# Editing an antibody Fv against a DUF1858 domain-containing protein

The Fv covered a patch of helices and loops on the DUF1858 domain-containing protein, where proline, methionine and aromatic side chains lay beside glutamates and lysines. All structures and binding effects here were computed, not measured.

Target sequence: MKVTEKTTLKKILNKKNVEEILAKNGVPCLSCPMAQFEIDKLEIGEVCKMYDLDLEKILKELNLPDGRRVKNNG

Starting Fv: VH: QVQLQQSGPEVVKPGASVKMSCKASGYTFTSGNLHWVRQKPGQGLDWIGYILPINGLADYDEKFKGKATLTSDTSTSTAYMELSSLRSEDTAVYYCARPIERLISTAIFAYWGQGTLVTVSS VL: DIVMTQSPDSLAVSLGERVTMNCKSSQSLLYSGDGKNYLAWYQQKPGQSPKLLIYWGSTRASGVPDRFSGSGSGTDFTLTISSVQAEDVAVYYCQQFYSGITFGGGTKLEIK

This is the structural model for those sequences.
């Protein structure tokens, strides 16, 4: 699934290995109790505006294939 | 400095609707959410619901669905609550409140409006 | 729905006395993922809006005097005022934000 600025947080959390990417980029905890209250109402683009985060960077990282597809051996 | 300024008191008859406001200042209105809380005379606090000003979506405690409607106007940094089909038991002070942080995952209400008294009188 | 039960409903104490009041939730408010209790305390003085006192069960909010402290974990929480002052006359509410948002019924503090 391709993640865009319109992708809901709930759909993003269905992808593998996304929690670490989100935390590294300053997105609040999305698996915490109160987050379940709002994750189906917020799009990643909106969250980035709310927290002044780099949407383009986050989207790029969320759309990278798994580590086997992206070889970064210098 | 975060401030929430609410509209003045309302006296209305049963069956009427009322729309009250909560004007926010001292922070970026779309960077957080805003909650509403009811307090009946001499009673405790009841959470009503919240709105996300970034996109205008809201959600409500079950007992207020169909009674309360939350909206916002980002151009004026103002949230609104409309209460419909008012009855005498809706007489209360209504507060808007904002969480301590801009985090979407917290409901720790550090900032409160001064409250709007709604009196439903026949 | 998580039910919050406060006790006592009211109490009257002399200035300078130590006061404790209790808050019990119908289910645990401790989230194992972050180790935090999703519990806050508010003070409401007559004619005023609620004021945040304590959050995460024991963290004192900015500007709140040291005489206020929160303790407890899981389902049982306590607000303590170590030496009651005249300005502490208020109703005190606990609030959970683990699942939905609910408040306790309040404890009214009066000075004898």
């Amino acid at each position: 699934m391709k993640v865009t600025e319109k992708t809901t947080l709930k759909k993003i959390l269905n992808k593998k290995n996304v929690e670490e990417i989100l935390a590294k980029n300053g997105v609040p905890c999305l698996s915490c109790p109160m987050a379940q209250f709002e994750i189906d109402k917020l799009e990643i683009g909106e969250v980035c505006k709310m927290y002044d985060l780099d949407l383009e960077k986050i989207l790029k990282e969320l759309n990278l294939p798994d580590g086997r597809r992206v070889k970064n051996n210098g | 400095q975060v401030q929430l300024q609410q509209s003045g008191p309302e006296v209305v008859k049963p069956g009427a609707s009322v729309k009250m406001s909560c004007k926010a200042s001292g922070y970026t209105f779309t960077s957080g959410n805003l909650h509403w809380v009811r307090q009946k005379p001499g009673q405790g606090l009841d959470w009503i619901g919240y709105i996300l000003p970034i996109n205008g979506l809201a959600d409500y405690d079950e007992k207020f669905k169909g009674k309360a409607t939350l909206t916002s106007d980002t151009s004026t940094s103002t949230a609104y609550m409309e209460l419909s089909s008012l009855r005498s038991e809706d007489t209360a002070v209504y507060y808007c409140a904002r969480p301590i942080e801009r985090l979407i995952s917290t409901a720790i209400f550090a900032y409160w409006g001064q409250g709007t008294l709604v009196t439903v009188s026949s | 729905d998580i039910v919050m039960t406060q006790s006592p409903d009211s109490l009257a104490v002399s200035l300078g006395e130590r006061v404790t009041m209790n808050c019990k939730s119908s289910q645990s408010l401790l989230y194992s993922g972050d180790g935090k209790n999703y519990l806050a305390w508010y003070q409401q003085k007559p004619g005023q809006s609620p004021k945040l006192l304590i959050y995460w069960g024991s963290t004192r909010a900015s500007g709140v005097p040291d005489r206020f402290s929160g303790s407890g974990s899981g389902t049982d929480f306590t607000l303590t005022i170590s030496s009651v002052q005249a300005e502490d006359v208020a109703v005190y509410y606990c609030q959970q934000f683990y699942s939905g948002i609910t408040f306790g019924g309040g404890t009214k503090l009066e000075i004898k």

Binder residues carry H: (heavy chain) or L: (light chain), and target residues have no prefix. Numbering is sequential along each chain, not by an antibody scheme. Each variant was built on, and compared with, the best design so far, called the reference.

## CDR-H2 and the loops around it

The first variant put isoleucine in place of both H:Leu52 and H:Leu57, and aspartate in place of both H:Asn55 and H:Ser105. Both leucines had touched Lys41, H:Asn55 had hydrogen-bonded to Glu46 and the Lys41 backbone, and H:Ser105 had rested on Met34 and Ala35. What these edits did to predicted binding was weaken it greatly. No reliable pose emerged, but the aspartates may have been repelled by Glu46 and Glu38.

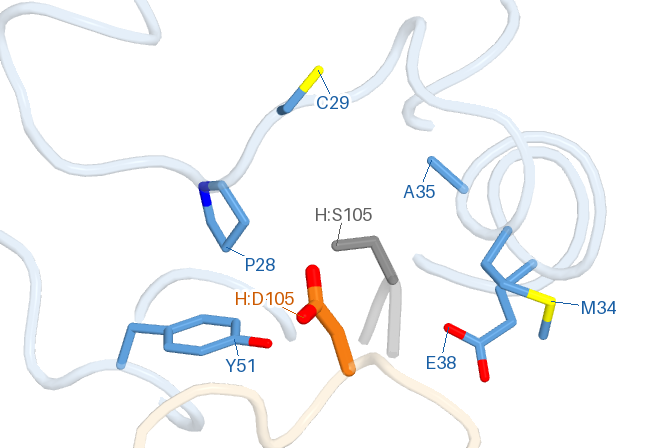
Aspartate in place of H:Ser105, overlaid on the earlier pose near Met34, Ala35 and Glu38, with the old side chain gray, the new one orange and target residues blue. Only one of the repeated predictions is pictured each time, with dashes for its possible hydrogen bonds; the text follows the consensus of the predictions, so the two can differ.

Next came histidine in place of H:Tyr50, asparagine in place of H:Ile54 and tryptophan in place of H:Leu57. The tyrosine had hydrogen-bonded to the Phe37 backbone, the isoleucine had covered Glu46 and Met50, and the leucine had met Lys41. Once edited, the binder was predicted to grip far more loosely than the reference. It could not be placed confidently, so blaming a lost hydrogen bond or lost packing is conjecture.

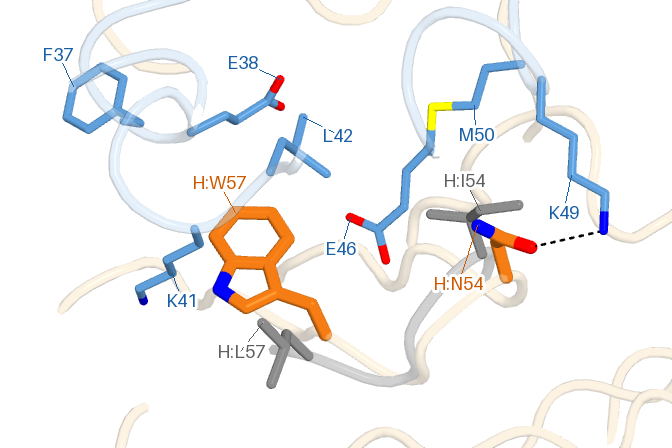
Asparagine in place of H:Ile54 and tryptophan in place of H:Leu57, with Lys41, Glu46 and Met50.

Asparagine went in place of H:Asp59, the salt-bridge partner of Lys41, and methionine in place of both L:Tyr31, which had contacted Ser31 through Pro33, and L:Phe97, which had touched Met34. What happened to modelled binding was that it fell steeply. There was no trustworthy pose, though removing a charge pair and two rings was a plausible cause.

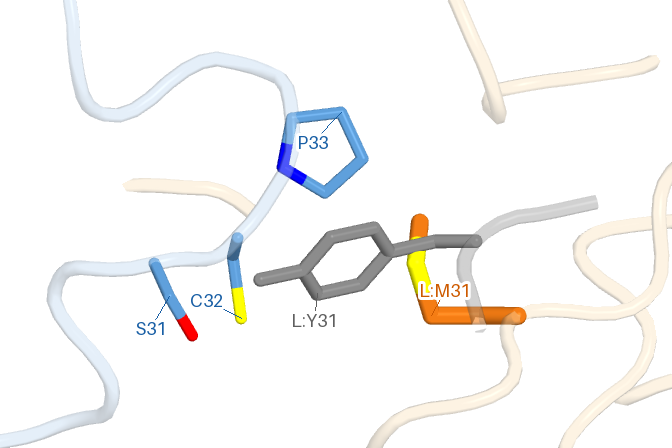
Methionine in place of L:Tyr31, beside Ser31, Cys32 and Pro33.

Another variant had lysine in place of H:Leu57, against Lys41, and tryptophan in place of L:Tyr31, which had hydrogen-bonded to the Ser31 backbone. Owing to these edits, the modelled complex strengthened, and the variant became the reference. H:Lys57 still touched Lys41, while L:Trp31 gave up the hydrogen bond and spread over Cys29, Ser31, Cys32 and Pro33. The broader ring may have suited this loop, although neither edit was tested alone.

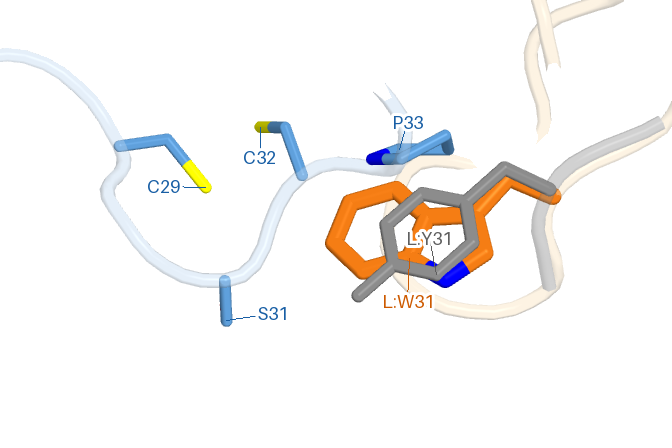
Tryptophan in place of L:Tyr31, with Cys29, Ser31, Cys32 and Pro33.

Proline in place of H:Ile54 was then combined with arginine in place of H:Lys57 and tyrosine in place of L:Ile101. The old residues had leaned on Met50, Lys41 and Met34, respectively. Relative to the reference, this made the Fv a much poorer predicted binder. With no dependable pose, I can only suggest that proline distorted CDR-H2 or tyrosine crowded Met34.

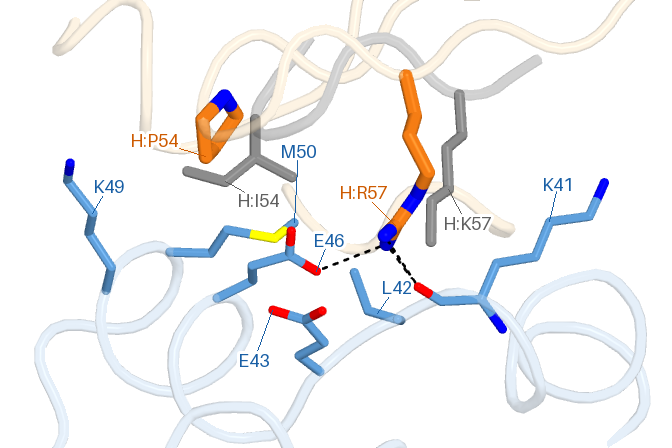
Arginine in place of H:Lys57 and proline in place of H:Ile54, near Lys41, Glu46 and Met50.

The next variant carried leucine in place of H:Asn33, tryptophan in place of H:Asn55, glycine in place of H:Asp59 and asparagine in place of H:Ser105. The asparagines had hydrogen-bonded to Glu38 and Glu46, the aspartate had paired with Lys41, and the serine had touched Met34. Here the edits lowered computed binding sharply. H:Trp55 lay against Glu46, Lys49 and Met50, but those hydrogen bonds and the salt bridge were gone, probably leaving the target's charges poorly compensated.

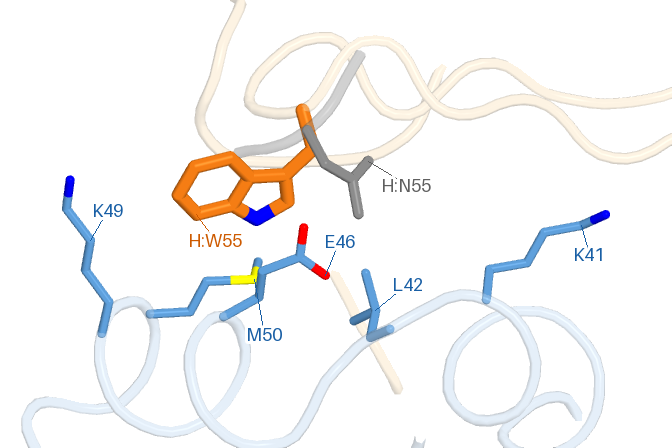
Tryptophan in place of H:Asn55, with Glu46, Lys49 and Met50.

## Around Phe37, Glu38 and Lys41

Phenylalanine went in place of H:Leu52, which in this reference touched Leu42, and tyrosine in place of H:Leu103, which grazed Tyr51. What the pair did to predicted binding was leave it about as it was, and the reference stayed. H:Phe52 also reached Glu38 and Lys41, while H:Tyr103 still only grazed Tyr51. The added contacts did not explain the flat result.

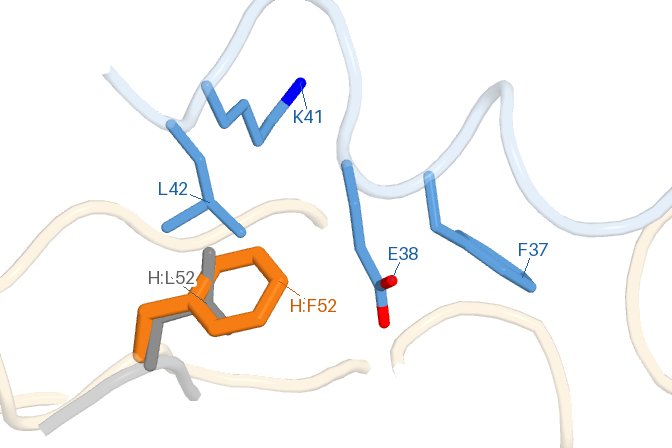
Phenylalanine in place of H:Leu52, with Phe37, Glu38, Lys41 and Leu42.

Phenylalanine in place of H:Leu52 was tried again, now with glycine in place of H:Ser105, which had touched Met34, and leucine in place of L:Gly100, which had skimmed Met34 and Phe37. Once these edits were made, the binder was expected to grip more tightly than the reference, and all were kept. H:Phe52 spanned Glu38, Lys41, Leu42 and Met50, the H:Gly105 backbone hydrogen-bonded to Glu38, and L:Leu100 and L:Ser99 settled against Phe37. Since phenylalanine had brought no gain in the previous pairing, the new bond or the nonpolar cover on Phe37 likely contributed.

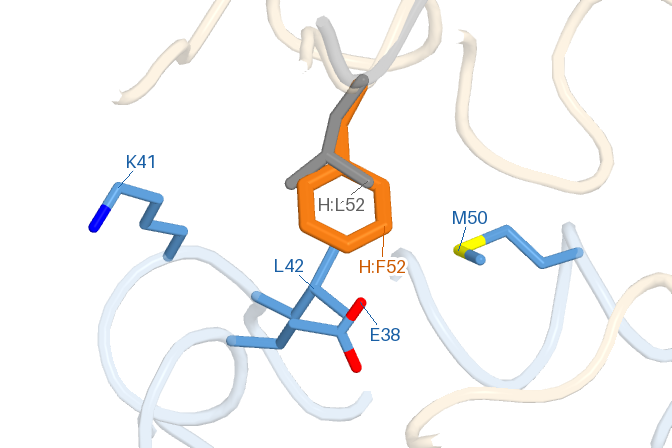
Phenylalanine in place of H:Leu52, with Glu38, Lys41, Leu42 and Met50.

Glutamine in place of H:Tyr50, the partner of the Phe37 backbone, came with valine in place of L:Tyr98, which had rested on Pro33. What happened to computed binding was that it went down. L:Val98 kept the Pro33 contact and a backbone bond to Met34. H:Gln50, however, bonded to Glu38 instead of Phe37, and H:Asn33 lost its own bond to Glu38, making the heavy-chain edit the likelier cause.

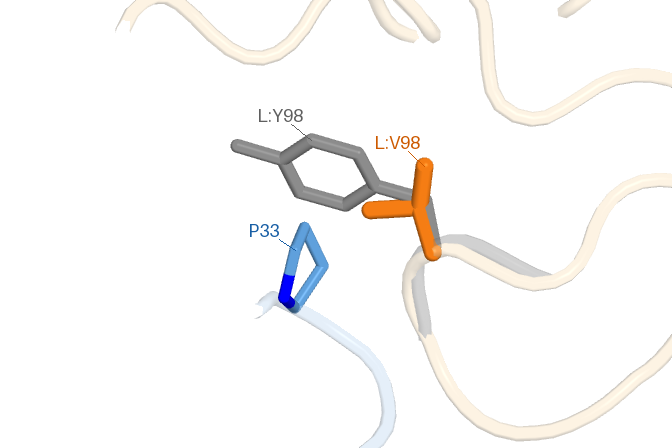
Valine in place of L:Tyr98, beside Pro33.

Then came leucine in place of H:Ser31, asparagine in place of H:Ile54, serine in place of H:Asn55 and arginine in place of H:Asp59. In that order, the old residues had brushed Met50, covered it, hydrogen-bonded to Lys41 and Glu46, and paired with Lys41. Owing to these edits, the predicted complex weakened. H:Leu31 reached Lys49 and Met50, and H:Arg59 formed a salt bridge with Asp40 but sat near the positive Lys41. That repulsion, with faint contact left at H:Asn54 and H:Ser55, probably outweighed the gains.

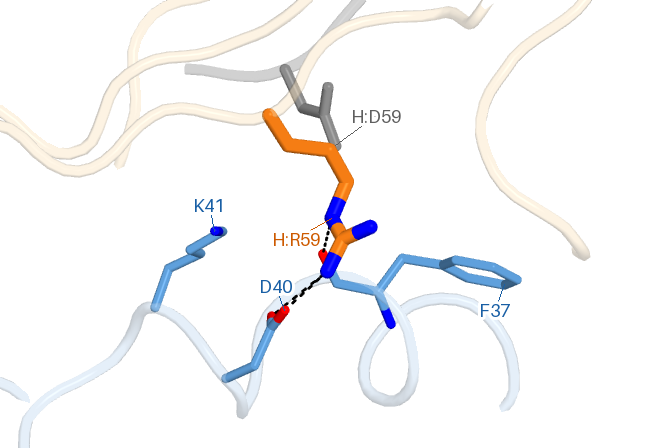
Arginine in place of H:Asp59, with Phe37, Asp40 and Lys41.

Serine went in place of H:Asn33, which had hydrogen-bonded to Glu38, and phenylalanine in place of L:Leu39, which had no lasting target contact. Relative to the reference, the Fv was an equivalent predicted binder, and neither edit was kept. H:Ser33 hardly reached Glu38, and L:Phe39 stayed off the interface. Perhaps the H:Gly105 backbone gave Glu38 enough of a partner.

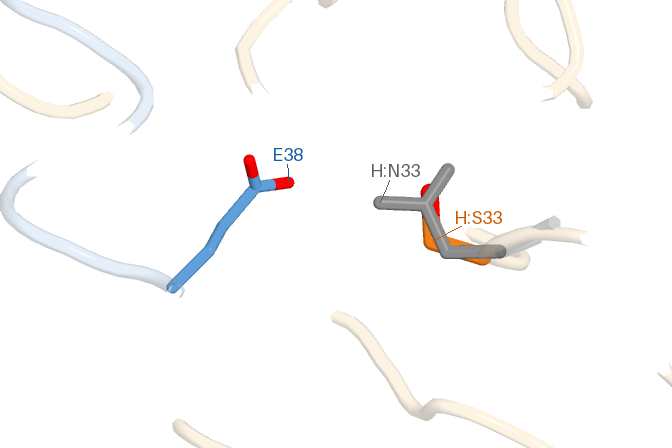
Serine in place of H:Asn33, near Glu38.

Another set put tryptophan in place of H:Tyr50, leucine in place of both H:Phe52 and H:Ile104, and phenylalanine in place of L:Leu100. H:Tyr50 and L:Leu100 had engaged Phe37, while the other two had packed broadly around Glu38 and Leu42. Here the edits lowered modelled binding. H:Trp50 lacked the Phe37 hydrogen bond, H:Leu52 touched only Leu42, and H:Leu104 let go of Ala35, Leu42 and Tyr51. Shape apparently mattered as well as hydrophobicity.

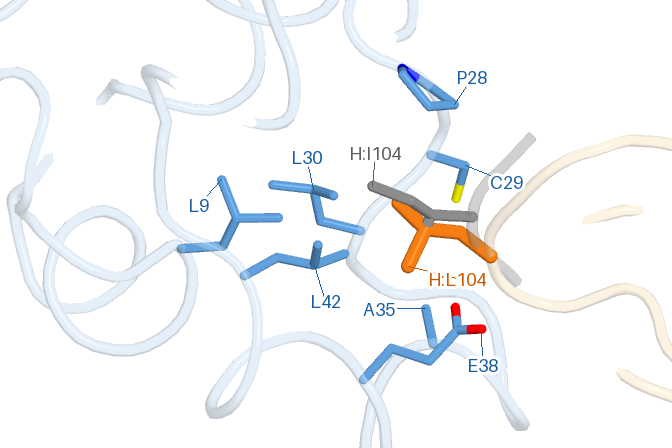
Leucine in place of H:Ile104, with Pro28, Ala35, Glu38 and Leu42.

## CDR-H3, the light-chain loops and the rim

Tyrosine in place of H:Leu103, which now rested on Tyr51, was joined by proline in place of H:Ala107, which skimmed Met34. Away from the target, tyrosine went in place of L:Leu30 and phenylalanine in place of L:Leu39. What these edits did to predicted binding was strengthen it, and all were carried forward. H:Tyr103 touched Pro28 and Tyr51, H:Pro107 pressed against Met34, and H:Ile104 traded packing against Pro28 and Tyr51 for Leu30. Neither new light-chain residue made steady contact. Proline may have stiffened CDR-H3, but its share was not isolated.

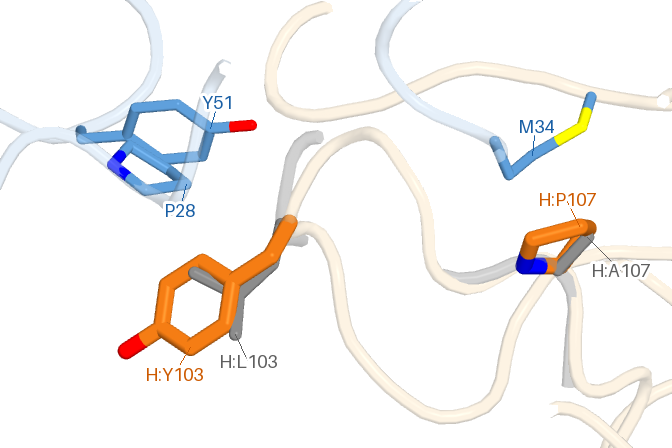
Tyrosine in place of H:Leu103 and proline in place of H:Ala107, with Pro28, Met34 and Tyr51.

Aspartate went in place of H:Ser31, which had brushed Met50 and Tyr51, and asparagine in place of L:Ser99, against Phe37. Once edited, the binder was predicted to grip about as tightly as the reference, which was retained. H:Asp31 met Met50 and L:Asn99 stayed on Phe37, suggesting that these positions tolerated other small polar residues.

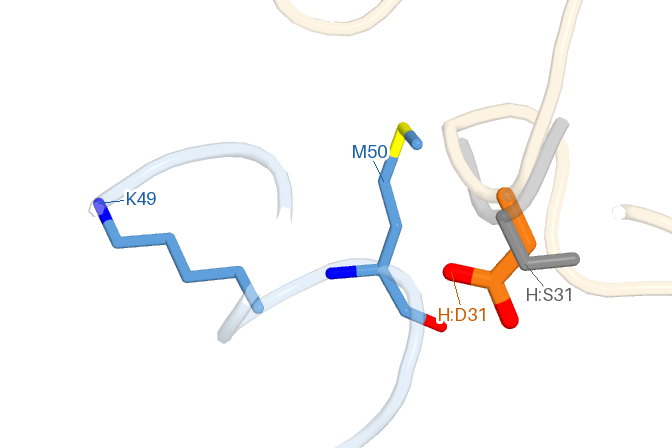
Aspartate in place of H:Ser31, near Lys49 and Met50.

Glycine went in place of H:Arg102, which had hydrogen-bonded to Met50 and Tyr51. With it came asparagine in place of L:Tyr38 and arginine in place of L:Tyr98, both on Pro33, and leucine in place of L:Ile101, on Met34. What happened to computed binding was that it dropped a long way. H:Gly102 bonded to the Cys29 backbone instead, H:Tyr103 left Pro28 and Tyr51, and L:Arg98 lacked the backbone bond to Met34. A rearranged CDR-H3 and the loss of rings around Pro33 may both have hurt.

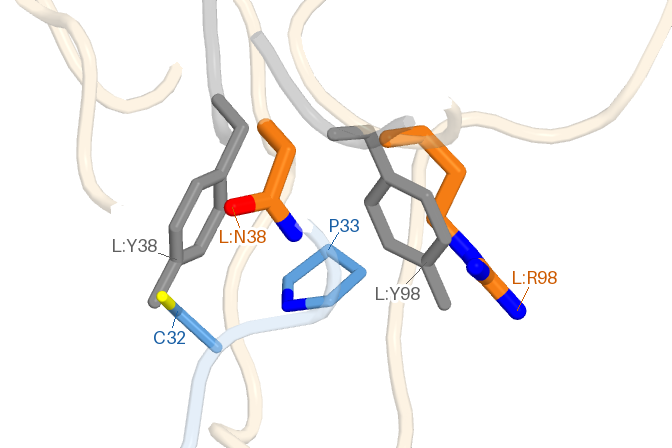
Arginine in place of L:Tyr98 and asparagine in place of L:Tyr38, with Cys32 and Pro33.

## The whole interface

The best design carried H:Phe52, H:Lys57, H:Tyr103, H:Gly105, H:Pro107, L:Tyr30, L:Trp31, L:Phe39 and L:Leu100. It had a confidently modelled interface and was predicted to bind far better than the start.

Final Fv: VH: QVQLQQSGPEVVKPGASVKMSCKASGYTFTSGNLHWVRQKPGQGLDWIGYIFPINGKADYDEKFKGKATLTSDTSTSTAYMELSSLRSEDTAVYYCARPIERYIGTPIFAYWGQGTLVTVSS VL: DIVMTQSPDSLAVSLGERVTMNCKSSQSLYWSGDGKNYFAWYQQKPGQSPKLLIYWGSTRASGVPDRFSGSGSGTDFTLTISSVQAEDVAVYYCQQFYSLITFGGGTKLEIK

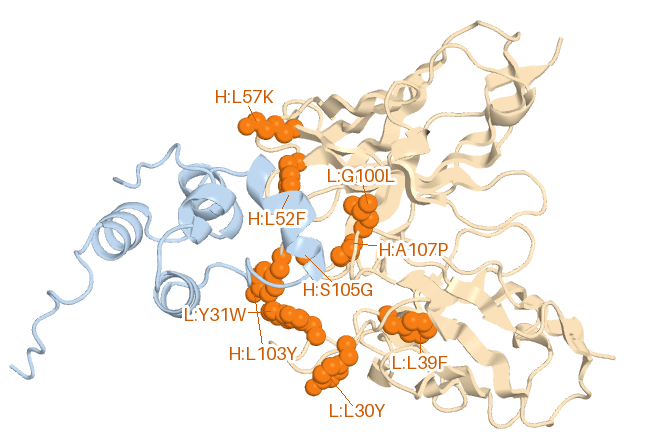
The final complex, with the target pale blue, the binder pale orange and side chains changed from the start as orange spheres.

Because edits came in groups, preferences at single positions remain inferences. Along Cys29 to Phe37, the predictions favored rings and nonpolar cover: L:Trp31, L:Tyr38 and L:Tyr98 around Pro33, H:Pro107 and L:Ile101 on Met34, and L:Leu100 on Phe37. From Glu38 to Tyr51, they favored packing by H:Phe52, H:Ile54, H:Tyr103 and H:Ile104, hydrogen bonds from H:Tyr50, H:Asn55, H:Arg102 and the H:Gly105 backbone, and an acidic H:Asp59 facing Lys41. They disfavored variants that removed those polar side chains or added aspartates near Glu38 and Glu46, and extra bulk did not make up for lost partners of the target's charges.